# Shaping an antibody Fv against ribosomal protein uL18c

A lone tyrosine sits on a helix in the target site, with glutamines, a glutamate and an asparagine on neighboring turns. The target is the large ribosomal subunit protein uL18c, and the binder is an antibody Fv. All structures and binding effects here are model predictions, so experiments could tell a different story.

Target sequence: MINDIKQLHKRYRLLVHLSNNHVYAQIIDDLNNRTVLSVSTLTPQVKSKLSITCNKKAAELVGEYVAQQALNFGIRNVVFDRGRKLYHGKVEVLANSARSFGLKF

Starting binder: VH: EVQLQQSGTVLARPGTSVKMSCKASGYTFTAYDMHWVKQRPGQGLEWIGSINPYNGKLNYKQKFKGKAKLTAVTSASTAYMEVNSLTNEDSAVYYCTRLELNFAFDYWGQGTLVTVSA VL: DIQMTQTTSSLSASLGDRVTIGCRASQDVVRAVNWYQQKPDGAVRLLIYYASRLQSGVPSRFSGSGSGTHFSLTISNLEQEDIGTYFCHQTVRRPWTFGSGTKLEIK

This is the structural model for those sequences.
């Protein structure tokens, strides 16, 4: 009851997924169980800026754009979720980029 | 090389309509929203609205709803704006501009001058 | 609506000067402020996005700073080609709004 305000800032989740060829980031609304927005190396605006879609540079760009999209949606606070994947350099680069563009987690 | 080429100067009479064009090249037209901005002589910039050329989704500043009509023809990579019921207040330069994912207008057309006079 | 205020409408400076143009938002816009240059012929280009990020192809003598409600654009080592009008722009809340512009002239 008193903690309901704290649980509200956990409503949104930044989900990161890496495939062999691509980097994916989504903002999930866990209250409504819906994806709010998604940016990946398949997004034309991202793909057009990259020759390689699965490296740290790709992760950095995806992190930048997902953060900018989230902020425009009014989403500033998220829980970071790398799923069951082990944390490694690309996931960290994406997270650091998203933080530098104003997303808090 | 991204370019937005706008149609030429229009001289129009009050009460009529004008339809202006913005032809895009050098990028995937349907991948970016197209925005329109108004500038009256000697004044600043005013956002009009936008169209998503992929799905046709529109956003208008409230004062331009019913005044401006935004469309896009994807096969021609061209966005259009029609301004109806022209008055002297509609005399302006109108820009088309592309919205990048970082919410900046990264490329602008050269502008279309519309002059409304009796 | 969020009002963007540029209190200096016109300013005159010499070649090689450092010039700072201010912009104030009526509400917190975090860092979602962009800066545009309009040349005398009407051509507009993006200079700075997200308060301080330099757009690709823009000379490094342009820089931006600020957060919340106070923002500035700085031009170091002013050049003849920098003549024009400079606009700030917020994209936090629709309708997206521009400052009224600051016209820069060179003596």
């Amino acid at each position: 009851m008193i903690n309901d305000i704290k649980q509200l800032h956990k409503r949104y989740r930044l989900l990161v997924h890496l495939s062999n060829n691509h980097v994916y980031a989504q903002i999930i609304d866990d209250l409504n169980n819906r994806t709010v927005l998604s940016v990946s190396t398949l997004t034309p605006q991202v793909k057009s800026k990259l020759s390689i879609t699965c490296n740290k540079k790709a992760a950095e760009l995806v992190g930048e754009y997902v953060a900018q999209q989230a902020l425009n949606f009014g989403i500033r606070n998220v829980v970071f979720d790398r799923g069951r994947k082990l944390y490694h350099g690309k996931v960290e680069v994406l997270a650091n980029s998203a933080r530098s563009f104003g997303l808090k987690f | 090389e991204v370019q937005l080429q706008q149609s030429g100067t229009v001289l129009a009479r009050p009460g009529t309509s004008v339809k202006m064009s913005c032809k895009a090249s050098g990028y995937t037209f349907t991948a970016y929203d197209m925005h329109w901005v108004k500038q009256r002589p000697g004044q600043g910039l005013e956002w009009i609205g936008s169209i998503n050329p992929y799905n046709g989704k529109l956003n208008y500043k409230q004062k331009f709803k019913g005044k401006a009509k935004l469309t896009a023809v994807t096969s021609a990579s061209t966005a259009y704006m029609e301004v109806n019921s022209l008055t002297n207040e509609d005399s302006a330069v109108y820009y088309c501009t592309r919205l990048e994912l970082n919410f900046a207008f990264d490329y602008w057309g050269q502008g279309t001058l519309v002059t409304v006079s009796a | 609506d969020i009002q963007m205020t540029q209190t200096t409408s016109s300013l005159s400076a010499s070649l090689g000067d450092r010039v700072t143009i201010g912009c104030r938002a009526s509400q917190d816009v975090v860092r979602a402020v962009n800066w545009y240059q309009q040349k005398p012929d009407g051509a507009v280009r993006l200079l700075i996005y997200y308060a301080s990020r330099l757009q690709s192809g823009v000379p490094s003598r342009f820089s931006g700073s600020g957060s919340g409600t106070h923002f500035s654009l700085t031009i170091s080592n002013l050049e003849q080609e920098d003549i024009g009008t400079y606009f700030c722009h917020q994209t936090v809340r629709r309708p997206w709004t521009f400052g009224s512009g600051t016209k820069l002239e060179i003596k």

Binder residues are marked HC (heavy chain) or LC (light chain), and unmarked residues are the target's. Numbering runs sequentially along each chain. Each step is compared with the parent sequence, the best design up to that point.

At the outset, HC Leu101 lies against Tyr65, HC Glu100 forms a salt bridge with Lys49, and the light chain reaches from Asn72 to Phe101.

## Step 1: HC F103K

The predicted outcome for HC F103K, against the parent sequence, is a large loss. HC Phe103, in CDR-H3, rests on Gln68, Gln69 and Asn72, whereas the lysine variant cannot be placed reliably. In this background, a flexible, charged side chain may be a poor replacement for a flat ring lying across those amides.

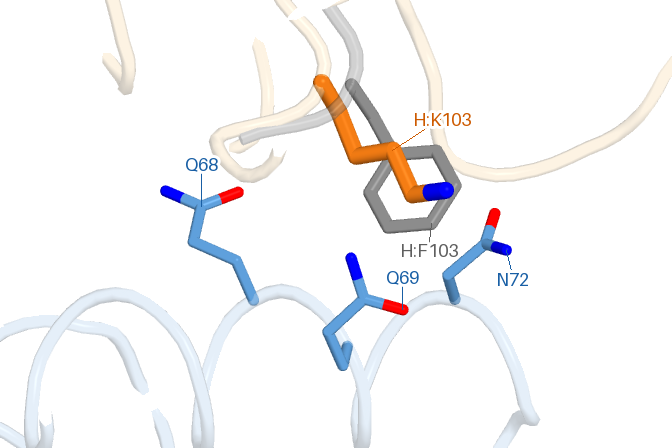
HC F103K beside Gln68, Gln69 and Asn72, with the old side chain gray, the new one orange and target residues blue. The close-ups each come from a single predicted structure, whose polar contacts are dashed; the text follows the consensus of the predictions, so the two can differ.

## Step 2: LC R53N

In modelled binding, LC R53N makes the binder inferior to the parent sequence. LC Arg53, in CDR-L2, hydrogen-bonds to the Ser100 backbone and leans on Phe101. The variant's position is uncertain, but asparagine is plausibly too short to do both jobs.

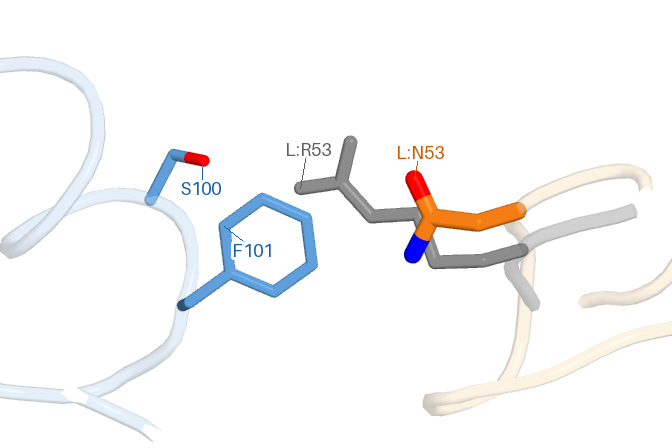
LC R53N near Ser100 and Phe101.

## Step 3: HC E100I, HC F103Y, LC T91W and LC V92I

Carrying these mutations, the binder is predicted to bind far worse than the parent sequence. No dependable arrangement emerges. Isoleucine cannot keep the salt bridge from HC Glu100 to Lys49, and tryptophan adds bulk where LC Thr91 makes a backbone hydrogen bond to Asn72. The other mutations are milder, though none can be judged separately.

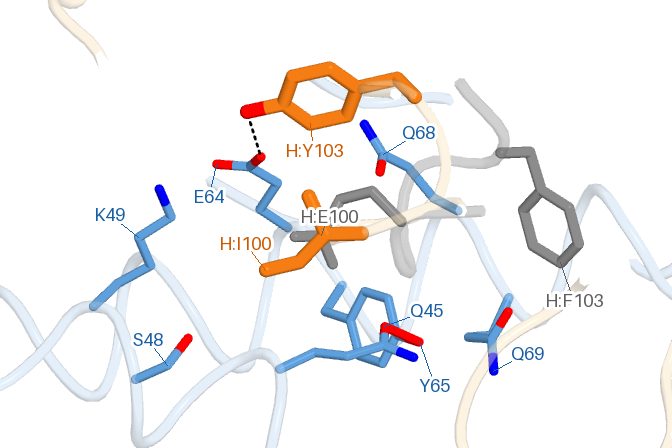
HC F103Y and HC E100I with Gln45, Lys49, Tyr65, Gln68 and Gln69.

## Step 4: HC L101S

HC L101S is expected to leave the binder much less potent at binding than the parent sequence. The leucine nestles against Gln45 and Tyr65, with a backbone hydrogen bond to Gln69. With serine, the model finds no convincing fit, probably because a small polar group leaves the tyrosine's greasy surface uncovered.

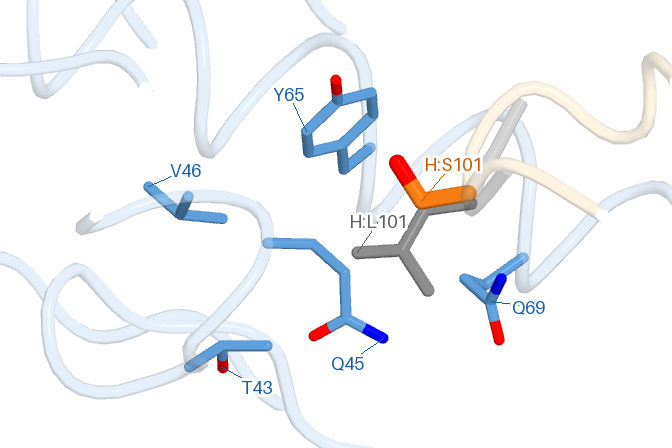
HC L101S, overlaid on the parent's pose, near Gln45, Val46, Tyr65 and Gln69.

## Step 5: HC L101Y and LC T91I

The computed result for this pair, relative to the parent sequence, is a heavy loss. Neither new side chain can be located with confidence. Tyrosine may be too large for the leucine's place by Tyr65, or isoleucine may disturb the LC Thr91 bond to Asn72.

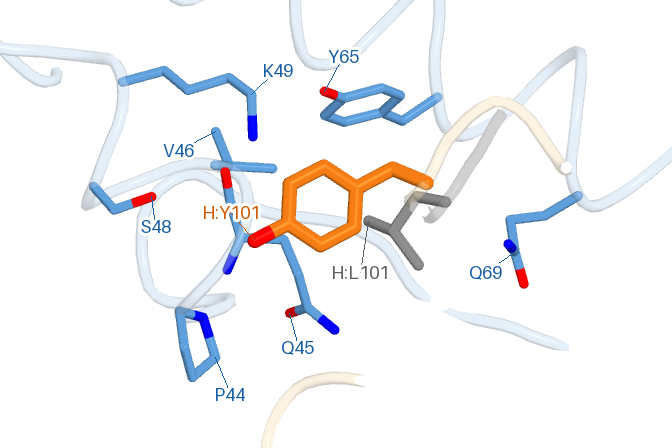
HC L101Y, superposed on the parent's pose, among Gln45, Val46, Lys49 and Tyr65.

## Step 6: HC Y32F, HC N102G, LC Y50V and LC R53G

For predicted binding, this set falls far below the parent sequence. There, HC Tyr32 meets Gln45, HC Asn102 meets Gln68, and LC Tyr50 covers Gln68, Leu71 and Phe101 while bonding to the Phe101 backbone. The variant has no settled placement. Every mutation trims a contacting side chain, LC Arg53 included, so the lost surface may add up.

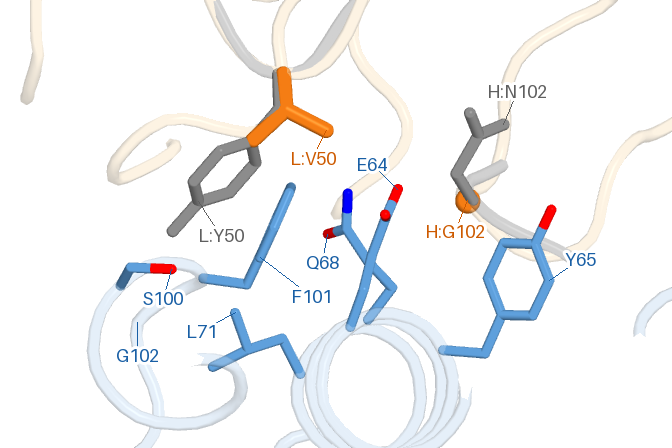
LC Y50V and HC N102G, overlaid on the parent's pose, with Glu64, Gln68, Leu71 and Phe101.

## Step 7: LC R94F

With LC R94F, the binder is modelled to bind better than the parent sequence, and the mutation is kept. The arginine, in CDR-L3, has no lasting contact, and the phenylalanine only grazes Asn72.

More changes elsewhere: HC Tyr54 now meets Pro44, and HC Leu101 meets Val46 and Glu64, while HC Ala31, HC Tyr32 and HC Leu101 loosen their hold on Gln45. The ring's own contact hardly explains the gain, which may reflect a resettling of the Fv.

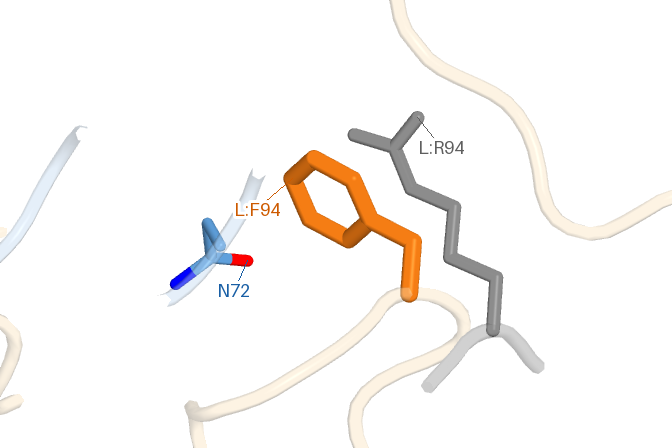
LC R94F next to Asn72.

## Step 8: LC T91S and LC R93H

These mutations likely render the binder far less potent than the parent sequence in predicted binding. LC Thr91 supplies a backbone hydrogen bond to Asn72, and LC Arg93 brushes Asn72 and Gly74. The variant's placement is unresolved. Altering both may unsettle CDR-L3, but the contacts do not single out either.

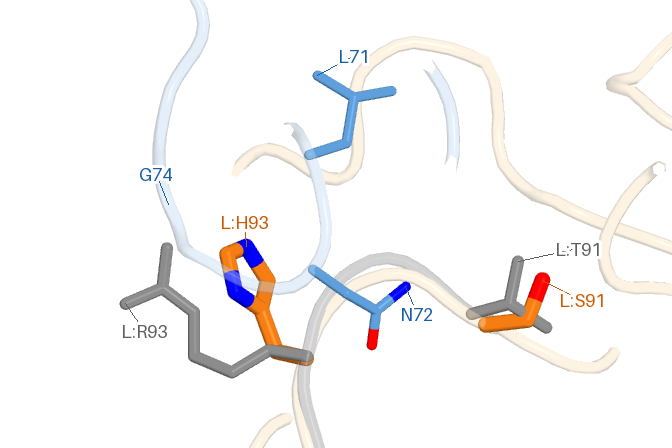
LC R93H and LC T91S, laid over the parent's pose, by Leu71, Asn72 and Gly74.

## Step 9: HC A31S, HC L101I, LC A32R and LC F94R

Against the parent sequence, the modelled outcome is a large loss. No trustworthy complex is found. The heavy-chain mutations alter a light touch near Pro44 and the packing against Val46 and Tyr65. The light-chain mutations put arginine at a position with no stable contact and undo step 7.

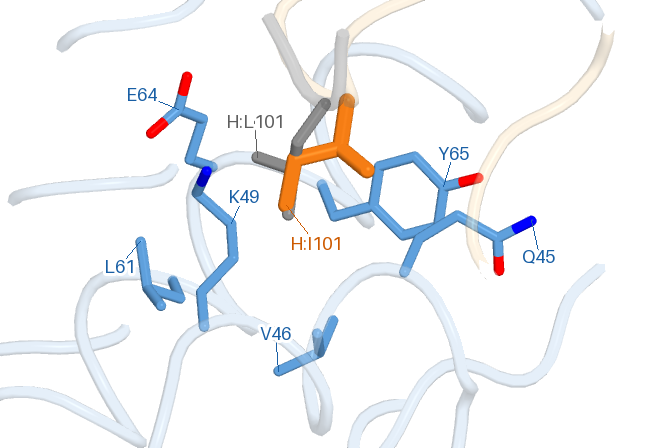
HC L101I, superposed on the parent's pose, near Val46, Lys49, Glu64 and Tyr65.

## Step 10: HC A31S and HC L101I

In predicted binding, this pair makes the binder superior to the parent sequence, and both mutations carry forward. HC Ser31 skims Pro44, Gln45 and Ser48, as alanine does. HC Ile101 keeps Val46 and Tyr65 but lets go of Lys49 and Glu64, so a branched hydrocarbon appears to suit this spot. LC Val92 gains a main-chain hydrogen bond with Asn72, and LC Tyr50 trades its bond to Phe101 for packing on Ser100.

Neither mutation can take sole credit. The comparison does trace the loss in step 9 to one or both light-chain arginines.

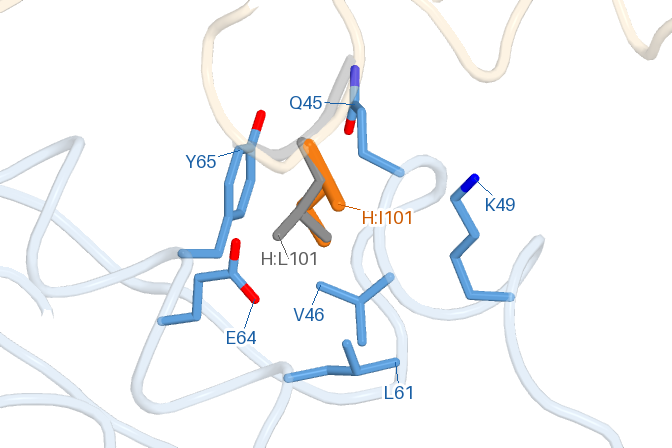
HC L101I with Val46, Lys49, Glu64 and Tyr65.

## Step 11: LC R53F

Carrying LC R53F, the binder is expected to bind much worse than the parent sequence. The arginine bonds to Ser100 and lies on Phe101, while the variant gives no clear binding geometry. A phenyl ring offers packing surface but no hydrogen-bond donor, which may be the missing piece.

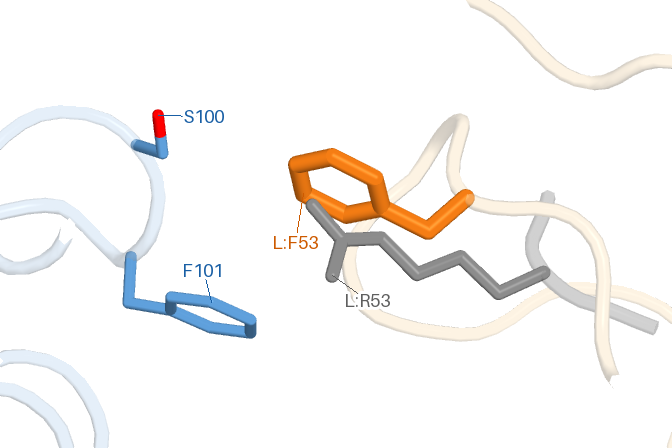
LC R53F beside Ser100 and Phe101.

## Step 12: HC Y32W, HC Y54P, HC I101P and HC N102S

This set may leave the binder far weaker than the parent sequence, by the model's estimate. Its placement is doubtful. Prolines replace HC Tyr54, which rests on Pro44, and HC Ile101, which rests on Val46 and Tyr65; they could both remove packing and bend the loops. The other mutated residues touch the target only lightly in the parent.

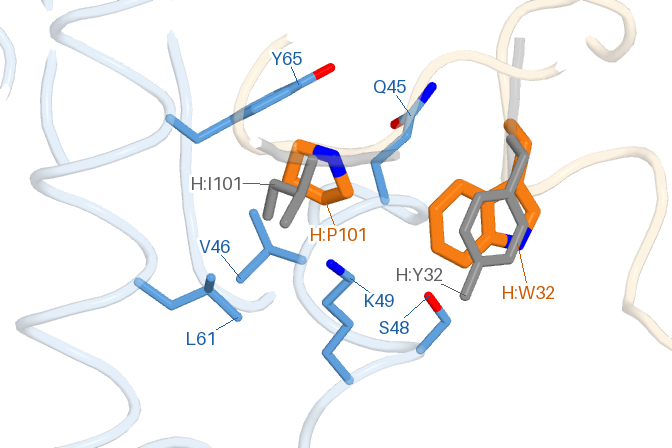
HC I101P and HC Y32W near Gln45, Val46, Lys49 and Tyr65.

## Step 13: LC R53G

The predicted outcome for LC R53G is a steep loss from the parent sequence. Glycine keeps neither the Ser100 bond nor the Phe101 packing, and new contact between LC Phe94 and Asn72 evidently fails to compensate. Together with asparagine and phenylalanine, this suggests the position needs both reach and a donor.

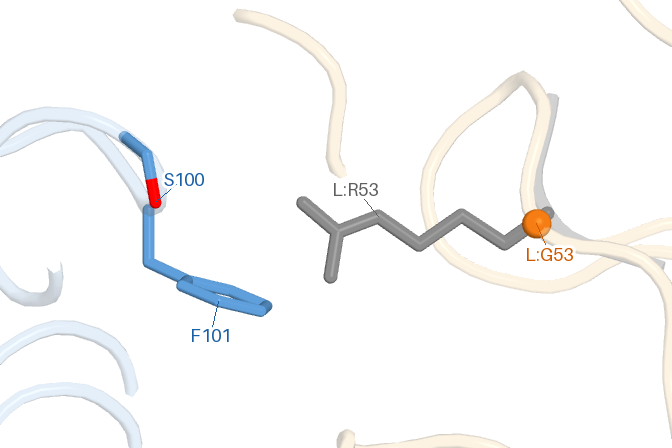
LC R53G with Ser100 and Phe101.

## Step 14: LC V30I

In computed binding, LC V30I lifts the binder above the parent sequence, and it is retained. Valine, in CDR-L1, barely reaches Leu71, Arg76 and Gly102, whereas isoleucine sits snugly against them. Its extra carbon probably closes a small gap. LC Phe94 also gains packing and a backbone hydrogen bond at Asn72, while LC Tyr50 stops packing against Ser100.

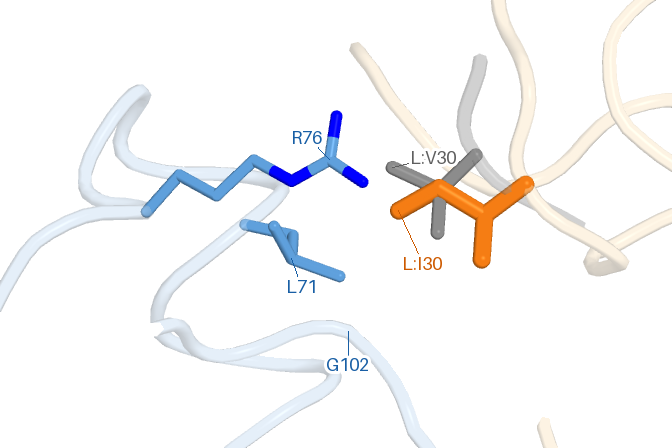
LC V30I against Leu71, Arg76 and Gly102.

## Step 15: HC K57Q, HC N102S, HC F103K and LC T91S

With these mutations, the binder is predicted to bind better than the parent sequence, and all are kept. HC Ser102 hydrogen-bonds to Glu64, which the asparagine only brushes. HC Gln57 gives up a faint touch on Phe73, HC Lys103 abandons the ring's packing on Tyr65, Gln68 and Gln69, and LC Ser91 loses the bond to Asn72. Meanwhile, HC Ile101 picks up Gln45, and LC Phe94 packs against Phe73 and pairs its main chain with that of Asn72.

No mutation is isolated here. Yet HC F103K, costly alone in step 1, is tolerated, perhaps because other contacts now hold this helix.

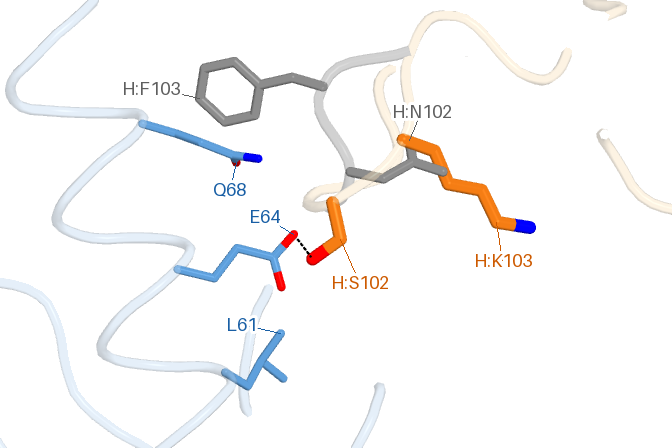
HC F103K and HC N102S near Leu61, Glu64 and Gln68, with the old binder laid onto the new pose.

## The final design

Step 15 yields the best design overall, with a confidently modelled interface and far better predicted binding than the start. It carries HC A31S, K57Q, L101I, N102S and F103K, with LC V30I, T91S and R94F.

Final binder: VH: EVQLQQSGTVLARPGTSVKMSCKASGYTFTSYDMHWVKQRPGQGLEWIGSINPYNGQLNYKQKFKGKAKLTAVTSASTAYMEVNSLTNEDSAVYYCTRLEISKAFDYWGQGTLVTVSA VL: DIQMTQTTSSLSASLGDRVTIGCRASQDVIRAVNWYQQKPDGAVRLLIYYASRLQSGVPSRFSGSGSGTHFSLTISNLEQEDIGTYFCHQSVRFPWTFGSGTKLEIK

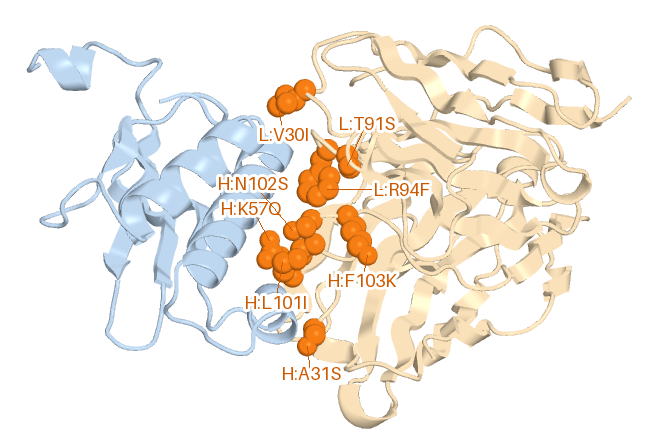
The final complex, with the target pale blue, the binder pale orange and side chains that differ from the start as orange spheres.

## What this target wants

The predictions favor a branched, nonpolar side chain at HC 101, against Val46 and Tyr65, and isoleucine at LC 30, against Leu71 and Arg76. Aromatic rings suit LC 94 by Asn72 and Phe73, LC 50 by Phe101, and HC 54 by Pro44.

Polar partners surround this packing in the final model. HC Glu100 pairs with Lys49, LC Asp28 with Arg76, HC Asp33 with Gln45, and HC Ser102 with Glu64. CDR-L3 grips Asn72 through its backbone and LC Trp96.

The predictions disfavor serine at HC 101 and every replacement tried for LC Arg53, although that arginine is not among the final design's main contacts. Bulky residues at LC 91 and prolines in the heavy-chain loops are suspect, but appear only in combinations. Removing the ring at HC 103 looks affordable only with support elsewhere in the interface.